# Substitutions in a nanobody against a Trichoderma cyanovirin-N domain protein

A lone phenylalanine, set in a short loop between two strands, is the most distinctive residue of the site considered here. Around it lie aliphatic side chains, a tyrosine, a histidine and a helical stretch containing asparagines. The target is a cyanovirin-N domain-containing protein from Trichoderma, and the sequence may represent one domain of it. The binder was a nanobody of 123 residues. All structures and binding effects described here came from computation, and none was measured.

Target sequence: MKFSTTQLLATLGFASYVAADFHVLTGPCSIAPGWGGSLEDYAVACPSNYYNCNCMLNGDRAGHVISGQTPRYGIHNTGSNYFELSGMCGVGNMNFYLQGDGTWLFYIAGGDGTVQGQCWPGDNSIKDCNAFSAACSLSNILVCYSYICEP

Starting nanobody: QVQLQESGGGLVQAGGSLRLSCTTSGLPSYINVLSWFRQAPGEEREFVGAIVRRGGGTDYADSVKGRFTISRDNAKNTFYLQMNSLKTEDTAVYYCAAAVFLLEYKESDFKYWGQGTQVTVSS

In silico complex, binder last:
């Protein structure tokens, strides 16, 4: 049985979505470059309606990886099939599982097993963000559809 | 669970010195900035200074540059505010805080906060 992306979402209990709910971005950050700093891998999730450097570097609505591995810039399949984000948009932590079609399904951690949404590979567009202690080059690696961050 | 706990506040005469401590536990690895804020009665919290968690970078509000120094002891999970040449204007509740990165130098940059410690500078 074949379904379009919209039909698959509806079959799995997803409502039709007008636009992406949030994005996952990864990339290197130079931390404290003038003070003997380091190059750090960084991953962050930002709501589509808060898709800017304030979220990506320090937003109170941002999600951060607390276990597992996301896809990385330039590598959509890192060999990991799982990652967990810290709570974002007022919900608890979320678990993400790689599917056979290359998408990711996600769930509220410790929840009832209800699928909360689904993510596709992003367009790898880059956001450059600068702060006091960091310069980051973050790639849009996943585009996620759900109602987690919508008002 | 993340905890930040300030200590070392108290009463000091103008021109004196005081060292505050902030002991941290459970900070996630993506937290990169440790900072001090202060709040005088009837005022908003204001940025005092920050230190990069891993590295040597610091930054300070203009009102405290040259008088206050932030340092850390990673083995003790503690960072410090050394306050010298204290003025009555430095009287406030002092808070330690932690952030992913420091962007606007405002309360909204910071995810984790301590409960505060009172510093009172008498003339």
């Amino acid at each position: 049985m074949k379904f379009s992306t919209t039909q698959l979402l509806a079959t799995l209990g997803f409502a039709s979505y007008v636009a992406a709910d949030f994005h996952v971005l990864t990339g290197p950050c130079s931390i404290a470059p003038g003070w003997g700093g380091s190059l750090e891998d960084y991953a962050v999730a930002c709501p589509s309606n808060y898709y800017n450097c304030n979220c990506m570097l320090n937003g109170d609505r941002a999600g951060h990886v607390i276990s597992g591995q996301t896809p990385r810039y330039g590598i959509h399949n890192t060999g990991s099939n799982y990652f967990e984000l810290s709570g974002m948009c007022g919900v608890g932590n979320m678990n993400f599982y790689l599917q056979g079609d290359g998408t990711w399904l996600f769930y509220i951690a410790g929840g009832d097993g209800t699928v909360q949404g689904q993510c596709w590979p992003g367009d790898n567009s880059i956001k450059d963000c600068n702060a006091f202690s960091a310069a980051c080059s973050l790639s849009n690696i996943l585009v996620c559809y759900s109602y987690i961050c919508e008002p | 669970q993340v905890q930040l706990q300030e200590s070392g506040g108290g009463l000091v005469q103008a021109g004196g010195s005081l060292r505050l401590s902030c002991t941290t536990s459970g900070l996630p690895s993506y937290i990169n900035v440790l900072s001090w804020f202060r709040q005088a009665p009837g005022e908003e919290r204001e940025f005092v200074g920050a230190i990069v968690r891993r590295g040597g970078g610091t930054d300070y509000a203009d009102s405290v540059k040259g008088r206050f120094t932030i340092s850390r002891d990673n083995a003790k999970n503690t960072f410090y505010l050394q306050m010298n040449s204290l003025k009555t204007e430095d009287t406030a509740v002092y808070y330690c805080a932690a952030a992913v990165f420091l962007l606007e130098y405002k309360e909204s940059d910071f995810k984790y906060w301590g409960q505060g410690t009172q510093v009172t500078v008498s003339s």

Residues are numbered sequentially along each chain, without an antibody numbering scheme. Each step made one substitution in the parent, meaning the best design up to that point. The starting nanobody could not be placed on the target with confidence.

## Step 1: tyrosine 30 to threonine

The binder's Tyr30, in CDR1, had no assignable partners when it was replaced by the smaller, branched threonine. Relative to the parent, the variant was predicted to bind worse, and it was dropped. Its placement was also uncertain, so the loss of the ring could not be tied to any contact.

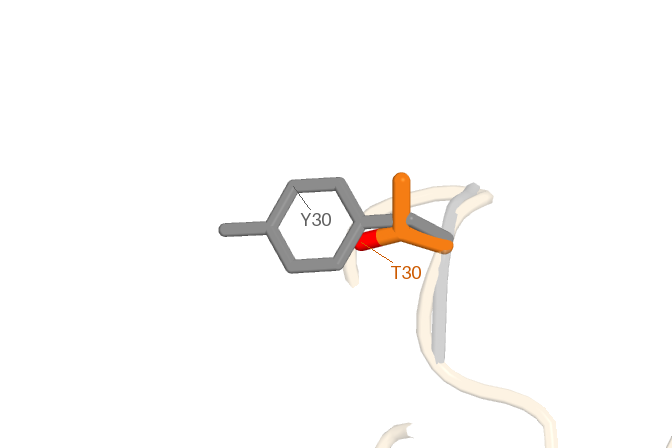
Tyrosine 30 to threonine, with the old binder laid onto the new pose, the old side chain gray and the new one orange; target residues, blue in these close-ups, are too distant to be drawn here. Dashes in these pictures mark polar contacts in a single prediction; the text goes by what most predictions agree on, which may be fewer bonds.

## Step 2: valine 100 to histidine

Val100, in CDR3, likewise had no known contacts, and was exchanged for histidine. In a word, the predicted outcome was worse. A polar ring had replaced a compact hydrocarbon, but without a dependable model of the complex, neither size nor polarity could be blamed.

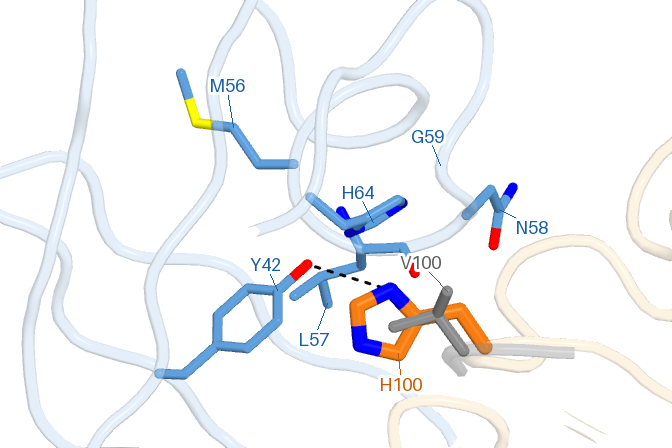
Valine 100 to histidine, with target residues including Tyr42, Asn58 and His64.

## Step 3: leucine 102 to tryptophan

Further along CDR3, Leu102, whose neighbours were undefined, became tryptophan. The computed affinity trailed that of the parent. The large indole brought additional hydrophobic surface, yet no reliable binding orientation emerged, and leucine was kept.

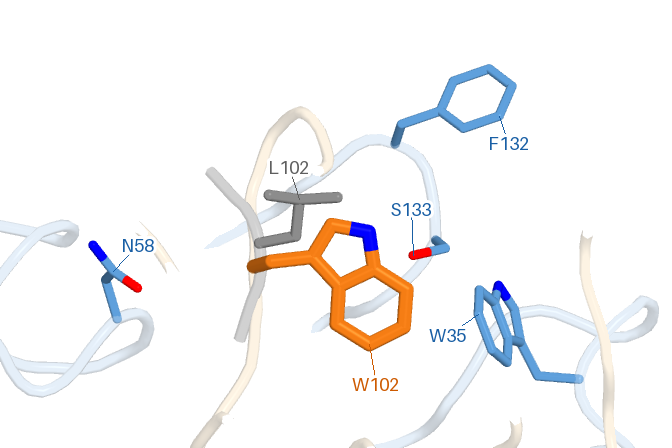
Leucine 102 to tryptophan, with target Trp35, Asn58, Phe132 and Ser133.

## Step 4: tyrosine 30 to arginine

Tyr30 of CDR1, still without an established role, was changed to the long, positively charged arginine. Interaction with the target was predicted to be disfavoured. The complex remained unresolved and offered no explanation, although both replacements tried here had removed an aromatic ring.

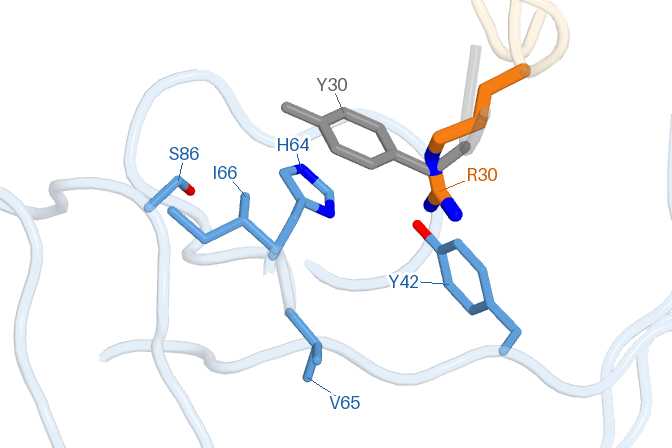
Tyrosine 30 to arginine, with target residues including His64, Val65 and Ile66.

## Step 5: lysine 111 to tyrosine

Lys111, near the end of CDR3, had no identifiable partner in the parent and was replaced by tyrosine. Compared with the parent, this variant was expected to bind worse. It had given up a positive charge, but its position on the target was too doubtful to show whether that mattered.

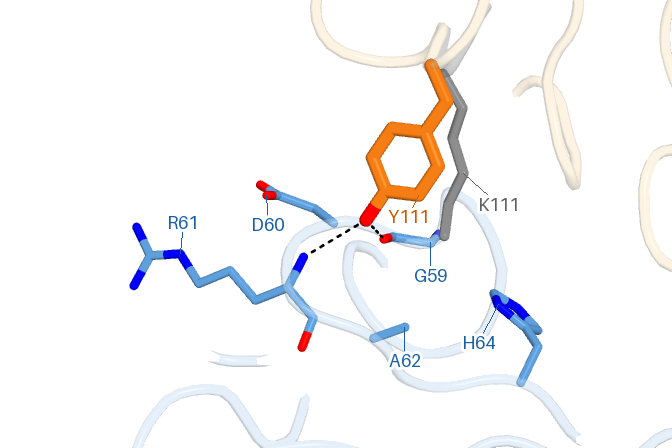
Lysine 111 to tyrosine, with target residues including Gly59, Asp60 and Arg61.

## Step 6: threonine 58 to methionine

In CDR2, the binder's Thr58, also without defined contacts, became methionine. The prediction could be summed up as roughly neutral. The longer, less polar side chain left the placement unsettled, and the parent was retained.

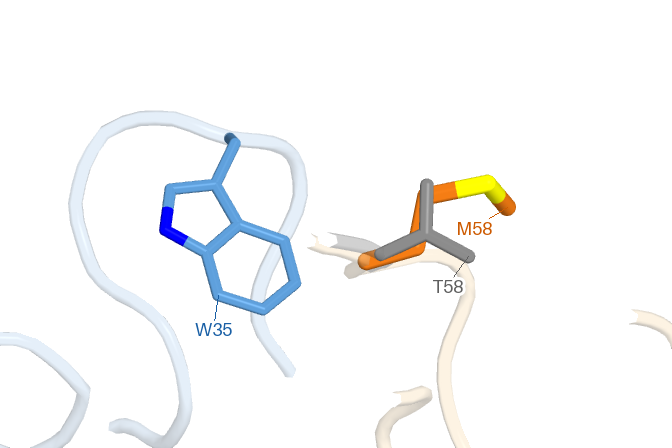
Threonine 58 to methionine, with the old binder laid onto the new pose and target Trp35 drawn.

## Step 7: valine 100 to tryptophan

Val100 of CDR3, its surroundings still unknown, was changed to tryptophan. The modelled affinity fell short of the parent's. No trustworthy contacts appeared. Since histidine had also fared worse, the position may have had little room for a ring.

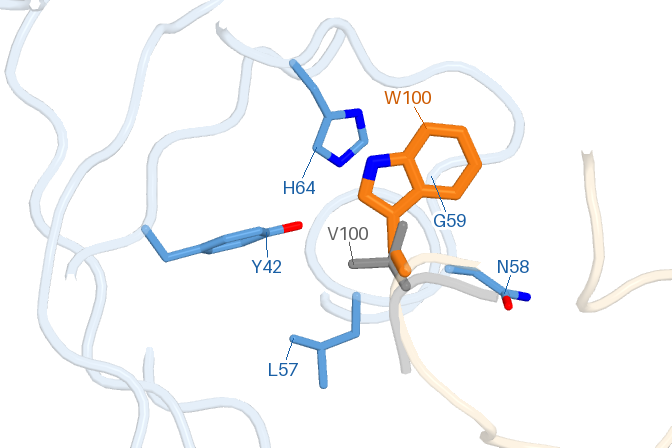
Valine 100 to tryptophan, with target residues including Tyr42, Leu57 and His64.

## Step 8: glycine 55 to phenylalanine

Gly55, in CDR2, had no side chain and no assigned contacts. It was replaced by phenylalanine. Interaction with the target was predicted to be favoured, and the variant became the parent.

For the first time the nanobody could be placed with confidence, with Phe55 resting against target Ile31 and Ala32. The ring probably supplied a hydrophobic anchor where glycine had offered none. Removing a glycine may also have made the loop less flexible.

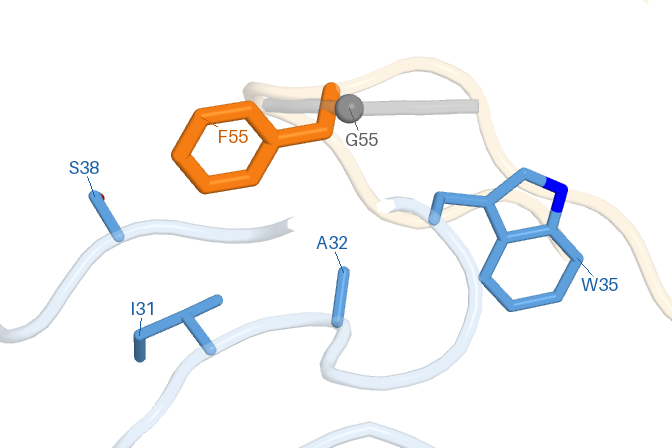
Glycine 55 to phenylalanine, with target Ile31, Ala32, Trp35 and Ser38.

## Step 9: phenylalanine 101 to tyrosine

In the new parent, Phe101 of CDR3 lay among target Ile31, Tyr42, Leu57, Ser133, Ala134 and Cys136. Its backbone was hydrogen-bonded to the backbone of target Leu57 and to Asn58. Tyrosine added only a hydroxyl group to the ring. Relative to the parent, the variant was predicted to bind worse, and it was discarded.

The complex could no longer be modelled reliably. The ring had occupied a largely nonpolar pocket, where a hydroxyl would need both space and a hydrogen-bonding partner to repay the cost of leaving water. It probably lacked one or both.

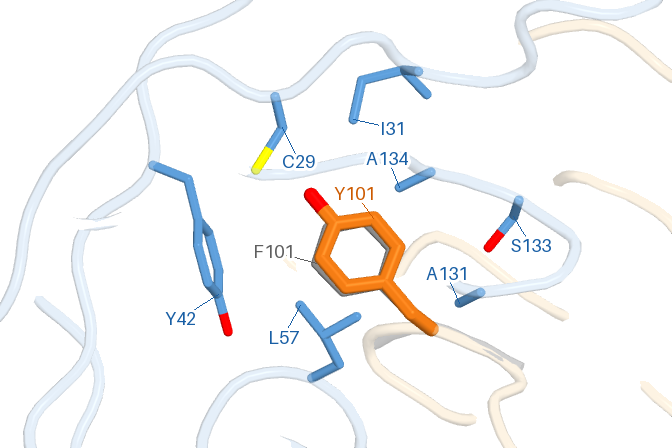
Phenylalanine 101 to tyrosine, with target residues including Ile31, Tyr42, Leu57 and Ala134.

## Step 10: aspartate 59 to leucine

The binder's Asp59, in CDR2, touched target Phe132 and was changed to leucine. The one-word verdict on predicted binding was worse, so aspartate stayed.

The variant had no dependable placement. Leucine might seem the more natural neighbour for an aromatic ring, and the parent's contact did not explain the result. Matching a side chain to its nearest partner can overlook its effects on solvation or loop shape.

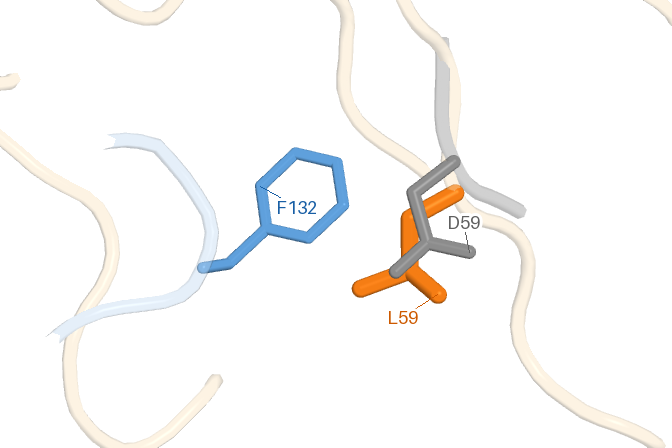
Aspartate 59 to leucine, with target Phe132.

## Step 11: phenylalanine 55 to aspartate

Phe55 of CDR2, which lay against target Ile31 and Ala32, was replaced by aspartate. The predicted affinity was below that of the parent, and phenylalanine was retained.

The binding orientation became uncertain again. A small carboxylate is poorly suited to covering hydrocarbon side chains. With glycine and aspartate both inferior to phenylalanine, the benefit at this position seemed to come from nonpolar bulk more than from the mere absence of glycine.

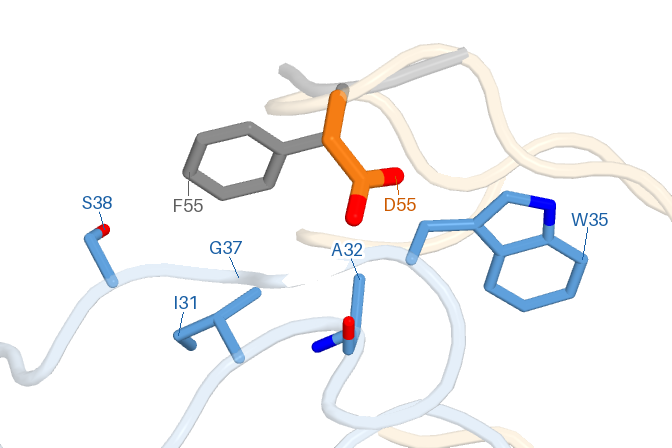
Phenylalanine 55 to aspartate, with the variant laid onto the earlier design's pose and target residues including Ile31, Ala32 and Trp35 drawn.

## Step 12: leucine 102 to proline

Leu102 of CDR3 leaned on target Phe132, shared a main-chain hydrogen bond with it, and made another from its backbone to target Ser133. It was changed to proline. Interaction with the target was predicted to be strongly favoured, and this variant became the parent.

Pro102 kept the bond to Ser133 and now nestled against that residue, but lost both interactions with Phe132. CDR2 adjusted too. The binder's Val52 moved from target Ala32 and Phe132 to Ile31 and Trp35, while its Arg54 gave up a salt bridge with target Glu40 and met Leu39.

These exchanges alone did not account for so large a gain. Proline restricts backbone rotation, and it may have held CDR3 in a shape suited to the site, between Phe101 and Leu103. That reading also fitted the earlier tryptophan, which added bulk without such restraint.

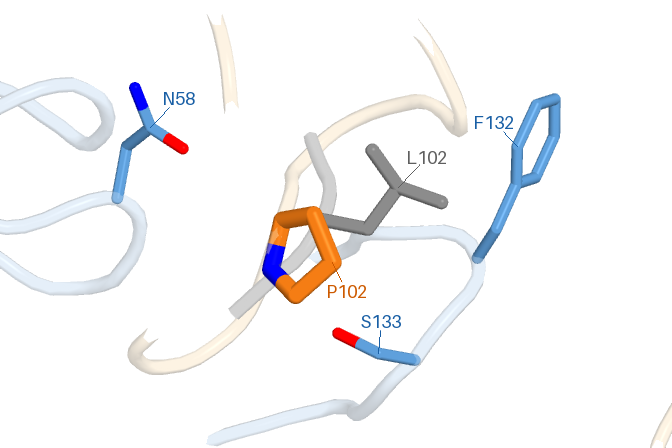
Leucine 102 to proline, with target Asn58, Phe132 and Ser133.

## Step 13: tyrosine 30 to glutamine

In this parent, Tyr30 of CDR1 lay across target His64 and Ile66. It was replaced by glutamine. Compared with the parent, the variant was expected to bind far worse, and it was set aside.

Gln30 still reached His64 but no longer touched Ile66. The binder's Val52 slipped from target Ile31 and Trp35 to Ala32, Phe132 and Ser133, and Arg54 left target Leu39. The broad tyrosine ring probably covered this patch and steadied the whole nanobody. Threonine, arginine and glutamine all lacked that ring, and all had fared worse than their parents.

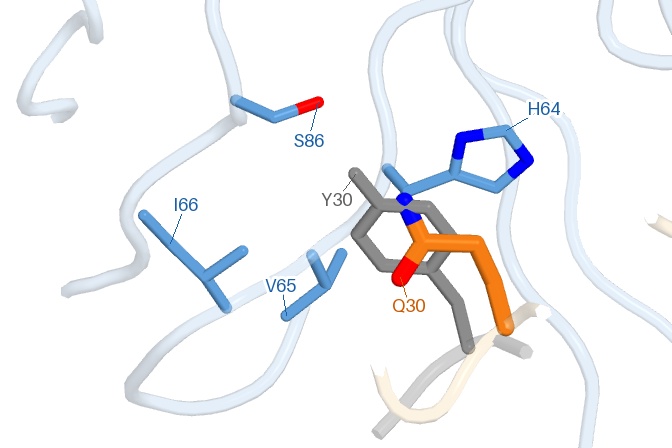
Tyrosine 30 to glutamine, with target His64, Val65, Ile66 and Ser86.

## Step 14: leucine 103 to threonine

Leu103 of CDR3 fitted against Asn54, Leu57 and Asn58 of the target's helix and against Ala131, while its backbone bonded to that of target Phe132. It was changed to threonine. In brief, predicted binding was far worse, and leucine stayed.

Thr103 made hydrogen bonds to Asn58 and still touched Leu57 and Ala131, but lost Asn54 and the bond to Phe132. Elsewhere, the binder's Arg54 and Phe101 parted from target Leu39, and the salt bridge between its Lys111 and target Asp60 broke. The shorter, polar side chain probably filled the hollow too poorly to keep the loop seated, and the new hydrogen bonds did not compensate.

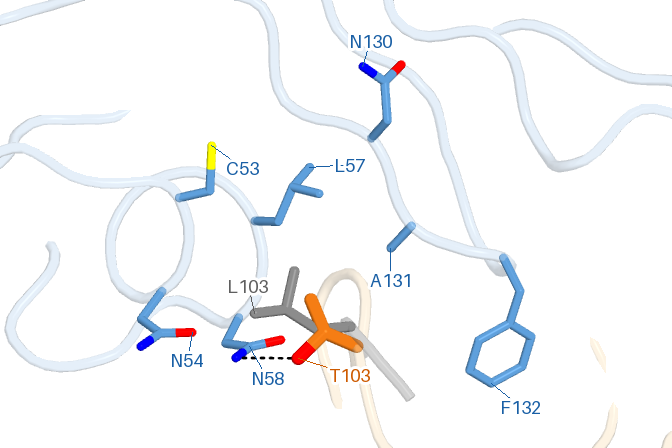
Leucine 103 to threonine, with target residues including Asn54, Leu57, Asn58, Ala131 and Phe132.

## Step 15: valine 52 to alanine

Val52, in CDR2, was in contact with target Ile31 and Trp35 and was shortened to alanine. The computed affinity exceeded that of the parent, and the substitution was carried forward.

Ala52 sat against target Pro33 instead. The binder's Thr58 gained a main-chain hydrogen bond with target Gly34, and its Tyr105 reached target Ser133. Contacts from binder Arg54 to target Leu39 and from binder Asp59 to target Trp35 were lost. The smaller side chain probably let CDR2 settle close enough to the target loop for the backbones to pair.

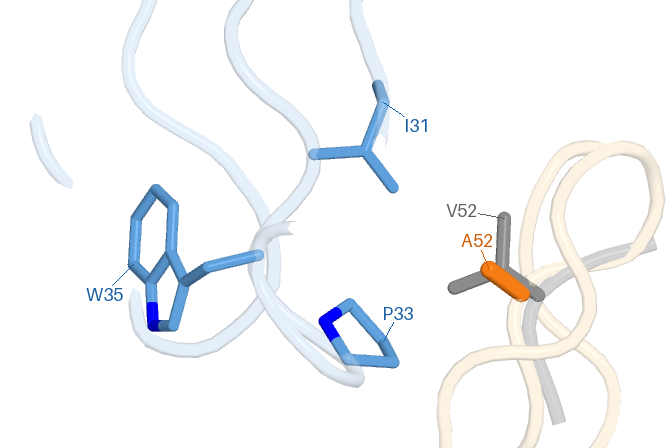
Valine 52 to alanine, with target Ile31, Pro33 and Trp35.

## The resulting design

The best design combined glycine 55 to phenylalanine, leucine 102 to proline and valine 52 to alanine. It was predicted to bind far better than the starting nanobody, through a confidently modelled interface.

Final nanobody: QVQLQESGGGLVQAGGSLRLSCTTSGLPSYINVLSWFRQAPGEEREFVGAIARRFGGTDYADSVKGRFTISRDNAKNTFYLQMNSLKTEDTAVYYCAAAVFPLEYKESDFKYWGQGTQVTVSS

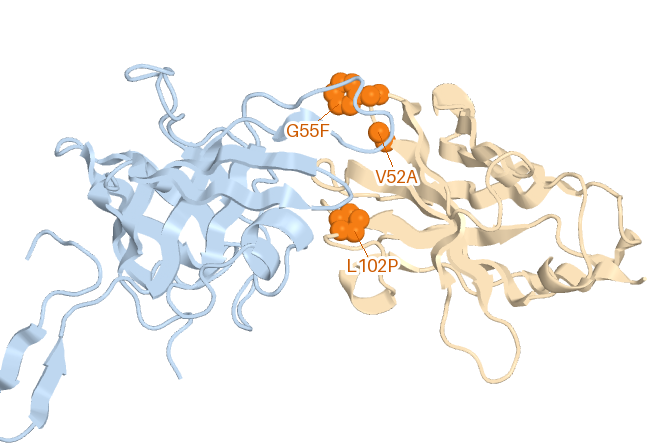
The whole final complex, with the target pale blue, the binder pale orange and the side chains that differ from the start as orange spheres.

## What the predictions favoured at this site

CDR3 carried the centre of the modelled interface. The predictions favoured phenylalanine at binder position 101, in a pocket lined by target Cys29, Ile31, Leu39, Tyr42, Leu57, Ala134 and Cys136. They favoured a rigid proline at 102 and a nonpolar leucine at 103, against the target helix. The backbone of these residues bonded to target Leu57, Asn58, Phe132 and Ser133. Beside them, the compact Val100 met target Tyr42, Asn58 and His64, and Lys111 paired with target Asp60. The binder's Asp109 bonded to target Asn58, and its Glu104 and Tyr105 touched target Phe132, though these last three positions were never varied.

On the flanks, the predictions favoured aromatic rings: Tyr30 over target His64 and Ile66, and Phe55 against target Ile31 and the loop from Gly37 to Leu39. A small residue was preferred at binder position 52, next to target Pro33, which the binder's Asp59 also touched.

The changes to avoid, on these predictions, were a hydroxyl on the ring at 101, a short polar residue at 103, and loss of the ring at 30 or 55. Leucine at 59 also fared worse. So did large rings at 100, 102 and 111, although those were tried only before the nanobody had a reliable placement.